# Mutating a minibinder against FabZ

The starting design is a 72-residue minibinder with three helices, two of which lie against strands of its target, the 3-hydroxyacyl-ACP dehydratase FabZ.

Starting design: NDEEEEEDKELLELLKGVAENVLSDPRFSDKQAKGILRQLLEAIEEVEDDISPEQKEDFEELKERIEEVLEQ

Target: MQAILESHQIIQILNYRFPFLLIDKITDYKKGTELKAIKAVSMGEPYFAGHFPDFPIMPGVIITEALSQAASLMVALDDLGWEVGMPIPLVERSVIGVLGNTQINFLKSVLPGNLLELAVNVDWRKGAACSISVKASVEGSICAKGKITVMTVDKNKLFL

In silico complex, binder last:
Amino acid sequence: MQAILESHQIIQILNYRFPFLLIDKITDYKKGTELKAIKAVSMGEPYFAGHFPDFPIMPGVIITEALSQAASLMVALDDLGWEVGMPIPLVERSVIGVLGNTQINFLKSVLPGNLLELAVNVDWRKGAACSISVKASVEGSICAKGKITVMTVDKNKLFL
Amino acid sequence: NDEEEEEDKELLELLKGVAENVLSDPRFSDKQAKGILRQLLEAIEEVEDDISPEQKEDFEELKERIEEVLEQ
């Protein structure tokens, strides 16, 4: 898949690093509507040491975190006014996203060697509140899906 | 209609979740948490005239609970 943003660009948007940063690249983005991303699942990732020693399976909580990071990237790019082909703005974001609810159903195990395809789509937006449908797939089979809700708040108004 | 009513229910649960997450997160000082709660009140006020009649009482209850926390 052709990347529209690579790992070195993503780290300019999210303030996460390995091993917490889970998004390898962004493959599709439609402002205010959707984002698609990729996570290459490697046996070298720290959580496989304990989950499970005799049968490595990507933990559901890590799949959920990857979906949340994809949703955060969509919201961040929207907030920055970014469009495909633009450089990442150097301006500090004026808002932060606060998680509302997360509801994810896990349908199929994700294993080392899988390419995890992440898709996030806005269902509705009402002011600063946003409901996002999320889906994780491997080779066209849905492994997890659900909803994440988020509200953006103004960082400059936190002390007023 | 059922779609608008379902979205209003989802918005209510979103706002409750944000309030809970902000109040239970030790990374936010009391002042920062209250700042976020004030923005929740603003968000409710922006949409309250458009909320379906079935949900208005629940939104008012949430608004009152937030106002009580802000007074502490």

Helix 1 runs from FabZ's W124 and K126, past A129 and T149, to V98. Helix 2 covers the target's M151, V153 and C-terminal end, while helix 3 stays off the interface. The structures and outcomes here are computed from models of the binding interface, not measured.

Each mutant is made from and compared with the template, meaning the best design so far. Residues belong to the binder unless identified as the target's or FabZ's.

1. What do E10D and N21V do together? E10 hydrogen-bonds to FabZ's W124 and S131, and N21 to the target backbone at L99 and G100. The mutant comes out behind in the prediction and is dropped. D10 forms a salt bridge with target K147 instead, and V21 finds no lasting partner. Lost hydrogen bonds are a likely cause: aspartate has less reach than glutamate, and valine's side chain cannot form them.

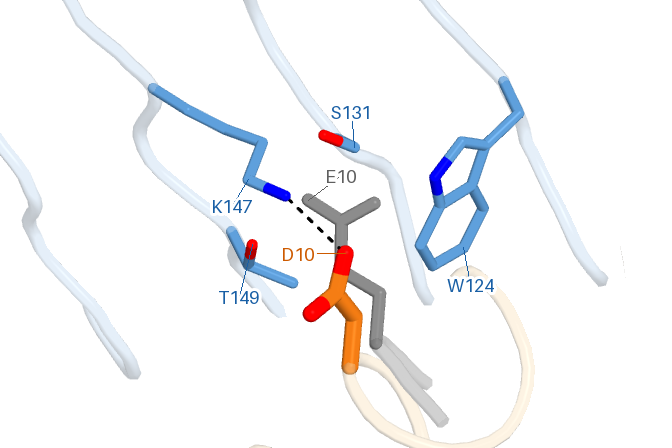
E10D near target W124, S131 and K147, with the old side chain gray, the new one orange and target residues blue. Each close-up shows one of several predicted models, with close polar atoms joined by dashes; some don't hold up in repeat predictions, and the text doesn't count them.

2. How does helix 1 respond to L14F, L15F and V18W? L14 rests on FabZ's A129 and T149, with a backbone hydrogen bond to its N101. L15 grazes target M151, and V18 meets target V98. The predicted effect is strongly negative, so the template stands. The mutant cannot be placed reliably on FabZ, perhaps because three aromatic rings crowd a closely fitting helix.

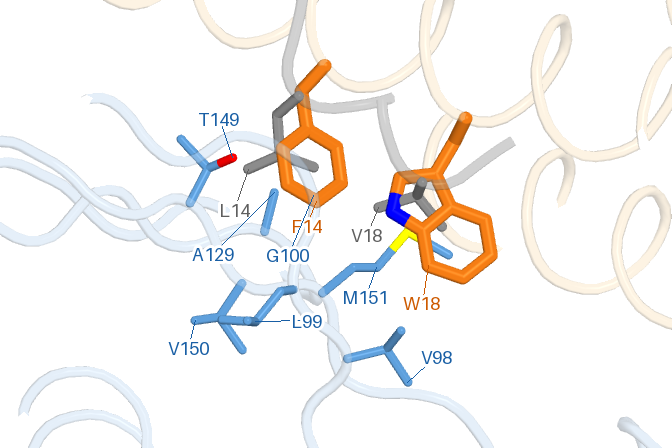
L14F and V18W with target V98, A129, T149 and M151.

3. What follows from V18I, L40M and E42D? V18 touches target V98, L40 lies against target M151, and E42 just reaches target K157. The set is predicted to weaken binding and is not kept. No dependable binding position emerges, so contacts cannot show which of these conservative changes matters.

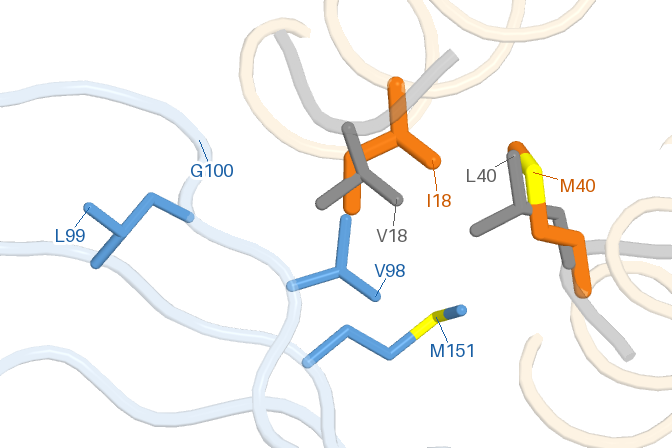
V18I and L40M beside target V98, L99, G100 and M151.

4. What happens with E7I, A43Y and E64R? E7 leans on FabZ's W124 and pairs with its K126, A43 hardly reaches target M151, and E64 has no regular partner. This mutant comes out far ahead in the prediction and becomes the template, with all three mutations. Y43 spreads over target A128, A129 and M151 and hydrogen-bonds to the backbone of target K126. I7 still touches target W124, and R64 stays clear. Tyrosine probably fills space that alanine leaves empty, though its contribution is not isolated.

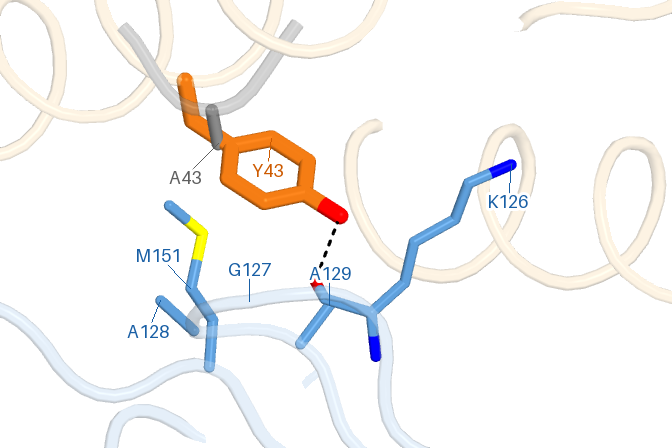
A43Y among target K126, A128, A129 and M151.

5. Where do Y43F and E48I lead? The first removes the hydroxyl from a residue bonded to FabZ's K126 backbone, and the second alters a position off the interface. The prediction is essentially level, and the template stays. F43 lies against target K126, G127 and M151 without that bond, suggesting that the ring matters more than the hydroxyl.

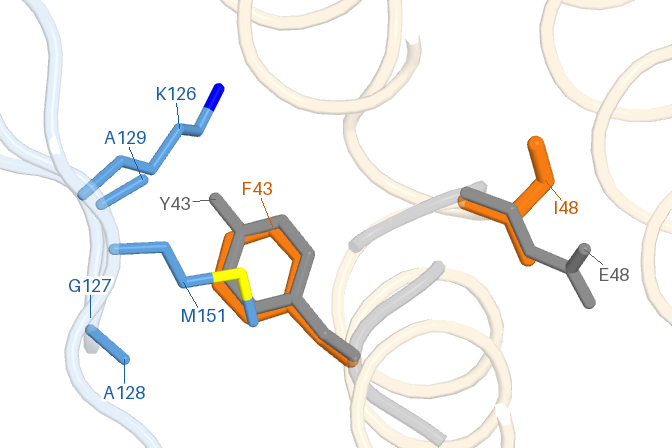
Y43F and E48I, shown with target K126, G127 and M151.

6. How do L11I and L14W fare? L11 sits against target W124, and L14 against target A129 and T149. The pair is predicted to weaken binding greatly and is discarded. I11 adds contact with FabZ's K126, while W14 meets its G100, T149 and M151. N21 loses its bonds to the target backbone, and I36 leaves target V153. The bulky tryptophan may be levering the binder out of position.

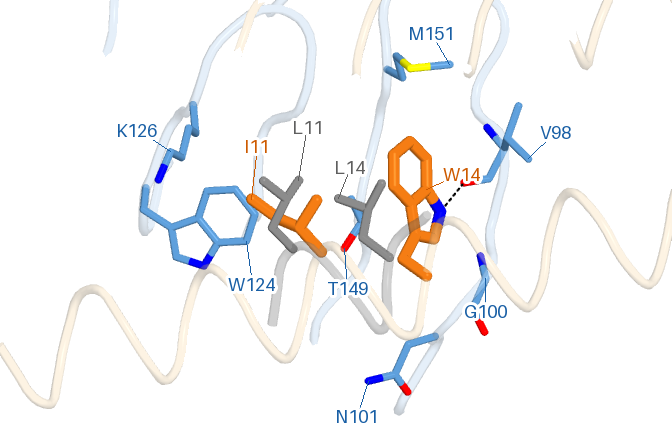
L14W and L11I with target G100, W124, K126, T149 and M151.

7. What comes of L11Y, N21S and K31M? L11 contacts FabZ's W124, N21 holds its L99 and G100 backbone, and K31 rests on its F159. The mutant falls far behind in the prediction and is set aside. Its placement is uncertain. Tyrosine could be too large and serine too short, but there are no contacts to confirm either idea.

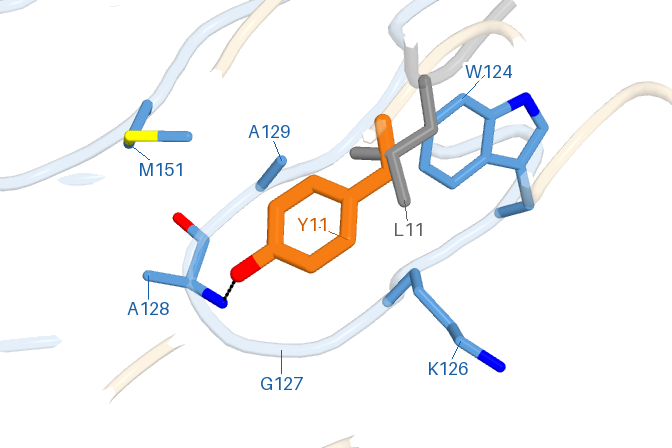
L11Y near target W124, K126, A129 and M151.

8. What is the effect of L14R with R38I? L14 covers target A129 and T149, and R38 hydrogen-bonds to the backbone of target L160. The predicted effect is large and negative, leaving the template as it is. No convincing complex forms in the model. Burying a long, charged arginine where leucine fits is a plausible cost.

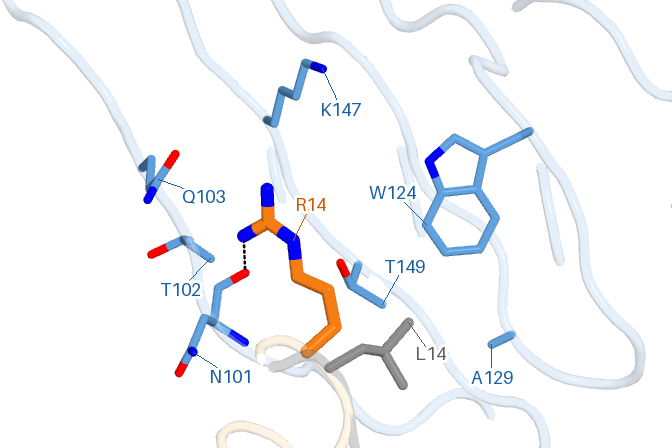
L14R beside target N101, A129, K147 and T149.

9. How does the design take I7W, V18Y and Q32S? The old residues touch FabZ's W124, V98 and F159, respectively. Binding is predicted to weaken sharply, and none is kept. W7 additionally reaches target K126 and Y18 target V153, while S32 only skims the surface. However, D8 loses its salt bridge to target K126, and L14 parts from target N101 and A129. The larger rings seem to gain contacts at their neighbors' expense.

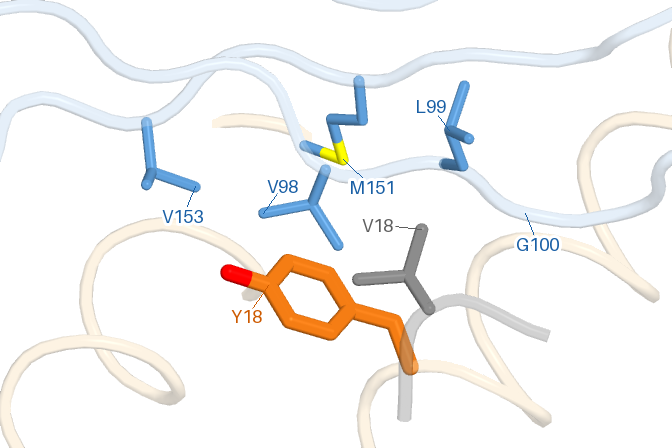
V18Y with target V98, M151 and V153.

10. What about L14R, L15R and I36V? L14 lies on FabZ's A129 and T149, L15 brushes its M151, and I36 nestles against its V153 and L158. This mutant comes out far behind in the prediction and goes no further. It has no trustworthy position on the target. Two new charges in a nonpolar stretch may be responsible, although trimming I36 could contribute.

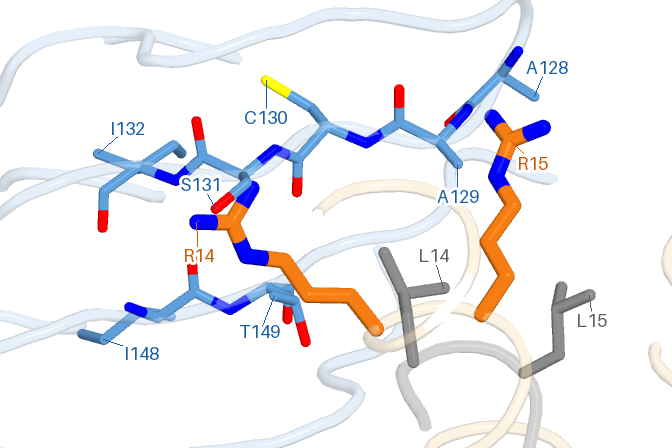
L14R and L15R laid onto the earlier design's pose, near target A129, S131 and T149.

11. What do L11F and Y43W bring? L11 meets target W124, while Y43 spans target A128, A129 and M151 and bonds to the target's K126 backbone. The predicted effect is heavily negative, so both are dropped. F11 extends to FabZ's K126 and A129, and E42 pairs with its K157. W43 keeps only target A128 and M151, and L14 loses its bond to target N101. Two enlarged side chains may be competing for room around target A129.

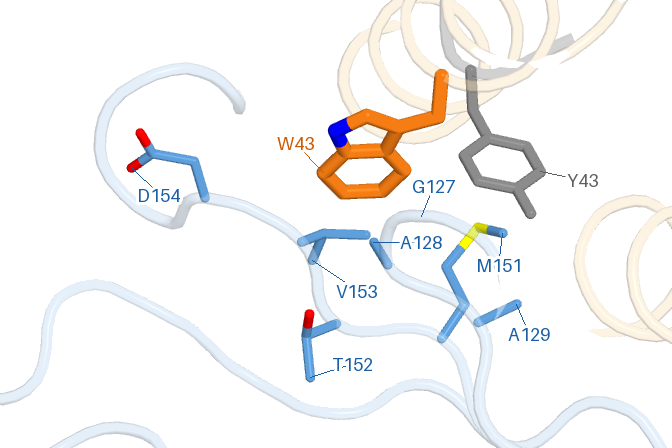
Y43W near target A128, A129 and M151.

12. How do E13Y and R38Q compare with the template? E13 lightly touches FabZ's N101, and R38 bonds to its L160 backbone. Predicted binding is about unchanged, and the template is retained. Y13 settles against target N101, Q38 makes no persistent contact, and Q32 leaves target F159. Either these contacts count for little or the gain offsets the losses.

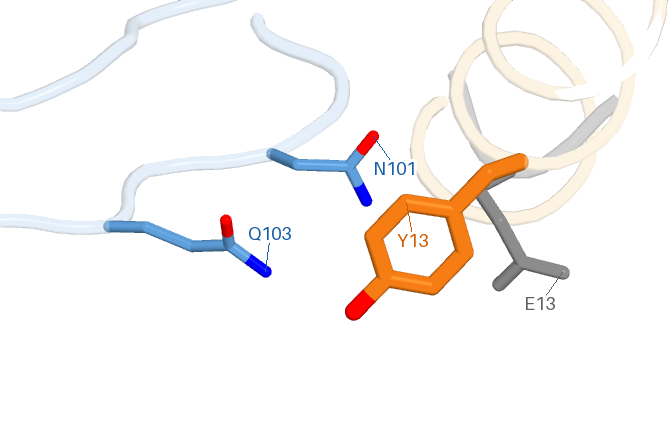
E13Y beside target N101 and Q103.

13. What results from G17A and V22E? G17 sits just within reach of target L99, G100 and N101, and V22 of target V98. The pair is predicted to weaken binding substantially and is left behind. A17 presses on target G100, E22 has no stable partner, and both L14 and N21 lose their hydrogen bonds to FabZ. Even a methyl group may hold the helix off the strand here, though the new charge is another suspect.

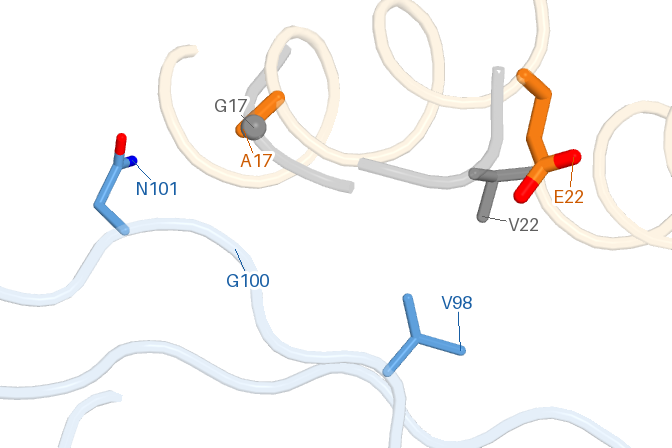
G17A and V22E with target V98, G100 and N101.

14. How do V22A, Y43I and D50N play out? V22 and D50 make glancing contact with FabZ's V98 and K126, respectively, while Y43 covers its A128, A129 and M151. The mutant lands far behind in the prediction and is not adopted. I43 retains target A128 and M151 only, A22 loses touch, and N50 remains marginal. The L14 and N21 hydrogen bonds also disappear. Since the phenylalanine mutant holds level, losing the ring is a reasonable explanation, but not an isolated one.

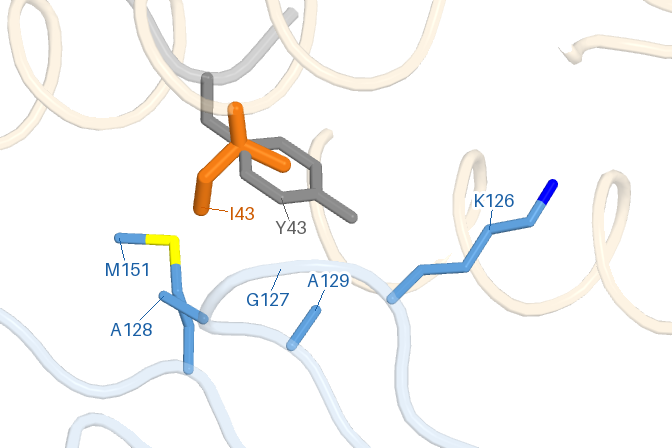
Y43I among target K126, A128, A129 and M151.

15. What happens when I7R joins D30E? I7 lies against target W124, and D30 is off the interface. The predicted effect is roughly neutral, so the template holds. R7 still rests on FabZ's W124 but brings a positive charge near its K126, which loses the salt bridge from D8. Arginine's long carbon stem may stand in for isoleucine, and new contacts from E10 and V47 may compensate for the rest.

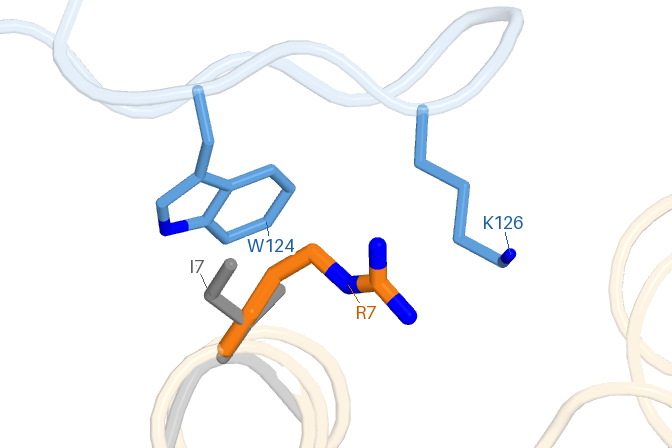
I7R next to target W124 and K126.

16. What do F28L and G35A do? F28 is in a loop with no consistent target contact, and G35, in helix 2, scarcely reaches FabZ's K157 and L158. The pair is predicted to strengthen binding, and this mutant becomes the template. A35 now rests on target L158, L28 stays clear, and K31 and Q32 let go of target F159. Alanine may fill a small gap and steady the helix, though F28L could also contribute.

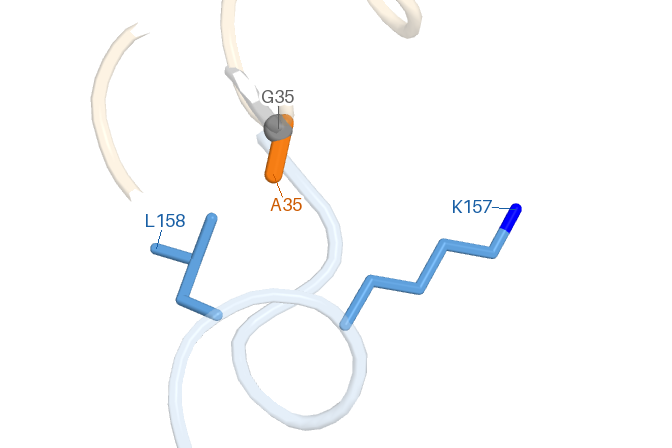
G35A beside target K157 and L158.

The best design overall carries E7I, F28L, G35A, A43Y and E64R. It comes out far ahead of the start in the prediction, with a confidently modelled interface.

Final design: NDEEEEIDKELLELLKGVAENVLSDPRLSDKQAKAILRQLLEYIEEVEDDISPEQKEDFEELKRRIEEVLEQ

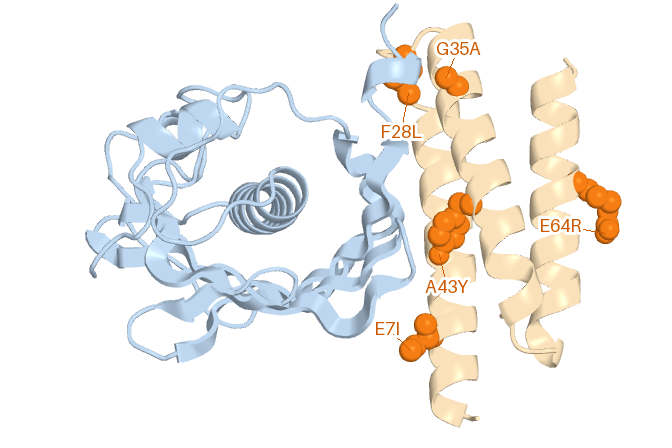
The whole final complex, with the target pale blue, the binder pale orange and side chains that differ from the start as orange spheres.

Against FabZ, the predictions favor a close-fitting helix 1 with moderately sized nonpolar side chains: L11 on target W124, L14 on target A129 and T149, and V18 on target V98. Polar residues flank this strip. D8 pairs with FabZ's K126, E10 reaches its W124 and K147, and N21 bonds to its backbone at L99 and G100.

On helix 2, they favor tyrosine or phenylalanine at position 43, between the target's M151 and its loop following K126. L40 also covers target M151, while A35, I36 and Q39 meet the target stretch from V153 to L158. Positions 7, 13 and 38 appear more forgiving, and contact with target F159 looks dispensable.

The predictions argue against aromatic bulk at 11, 14 and 18, arginine at 14, tryptophan or isoleucine at 43, and changes that cost N21 its hydrogen bonds. Because the mutations come in groups, each preference is an inference. The pattern favors filling gaps along helix 2 while preserving the fit of helix 1.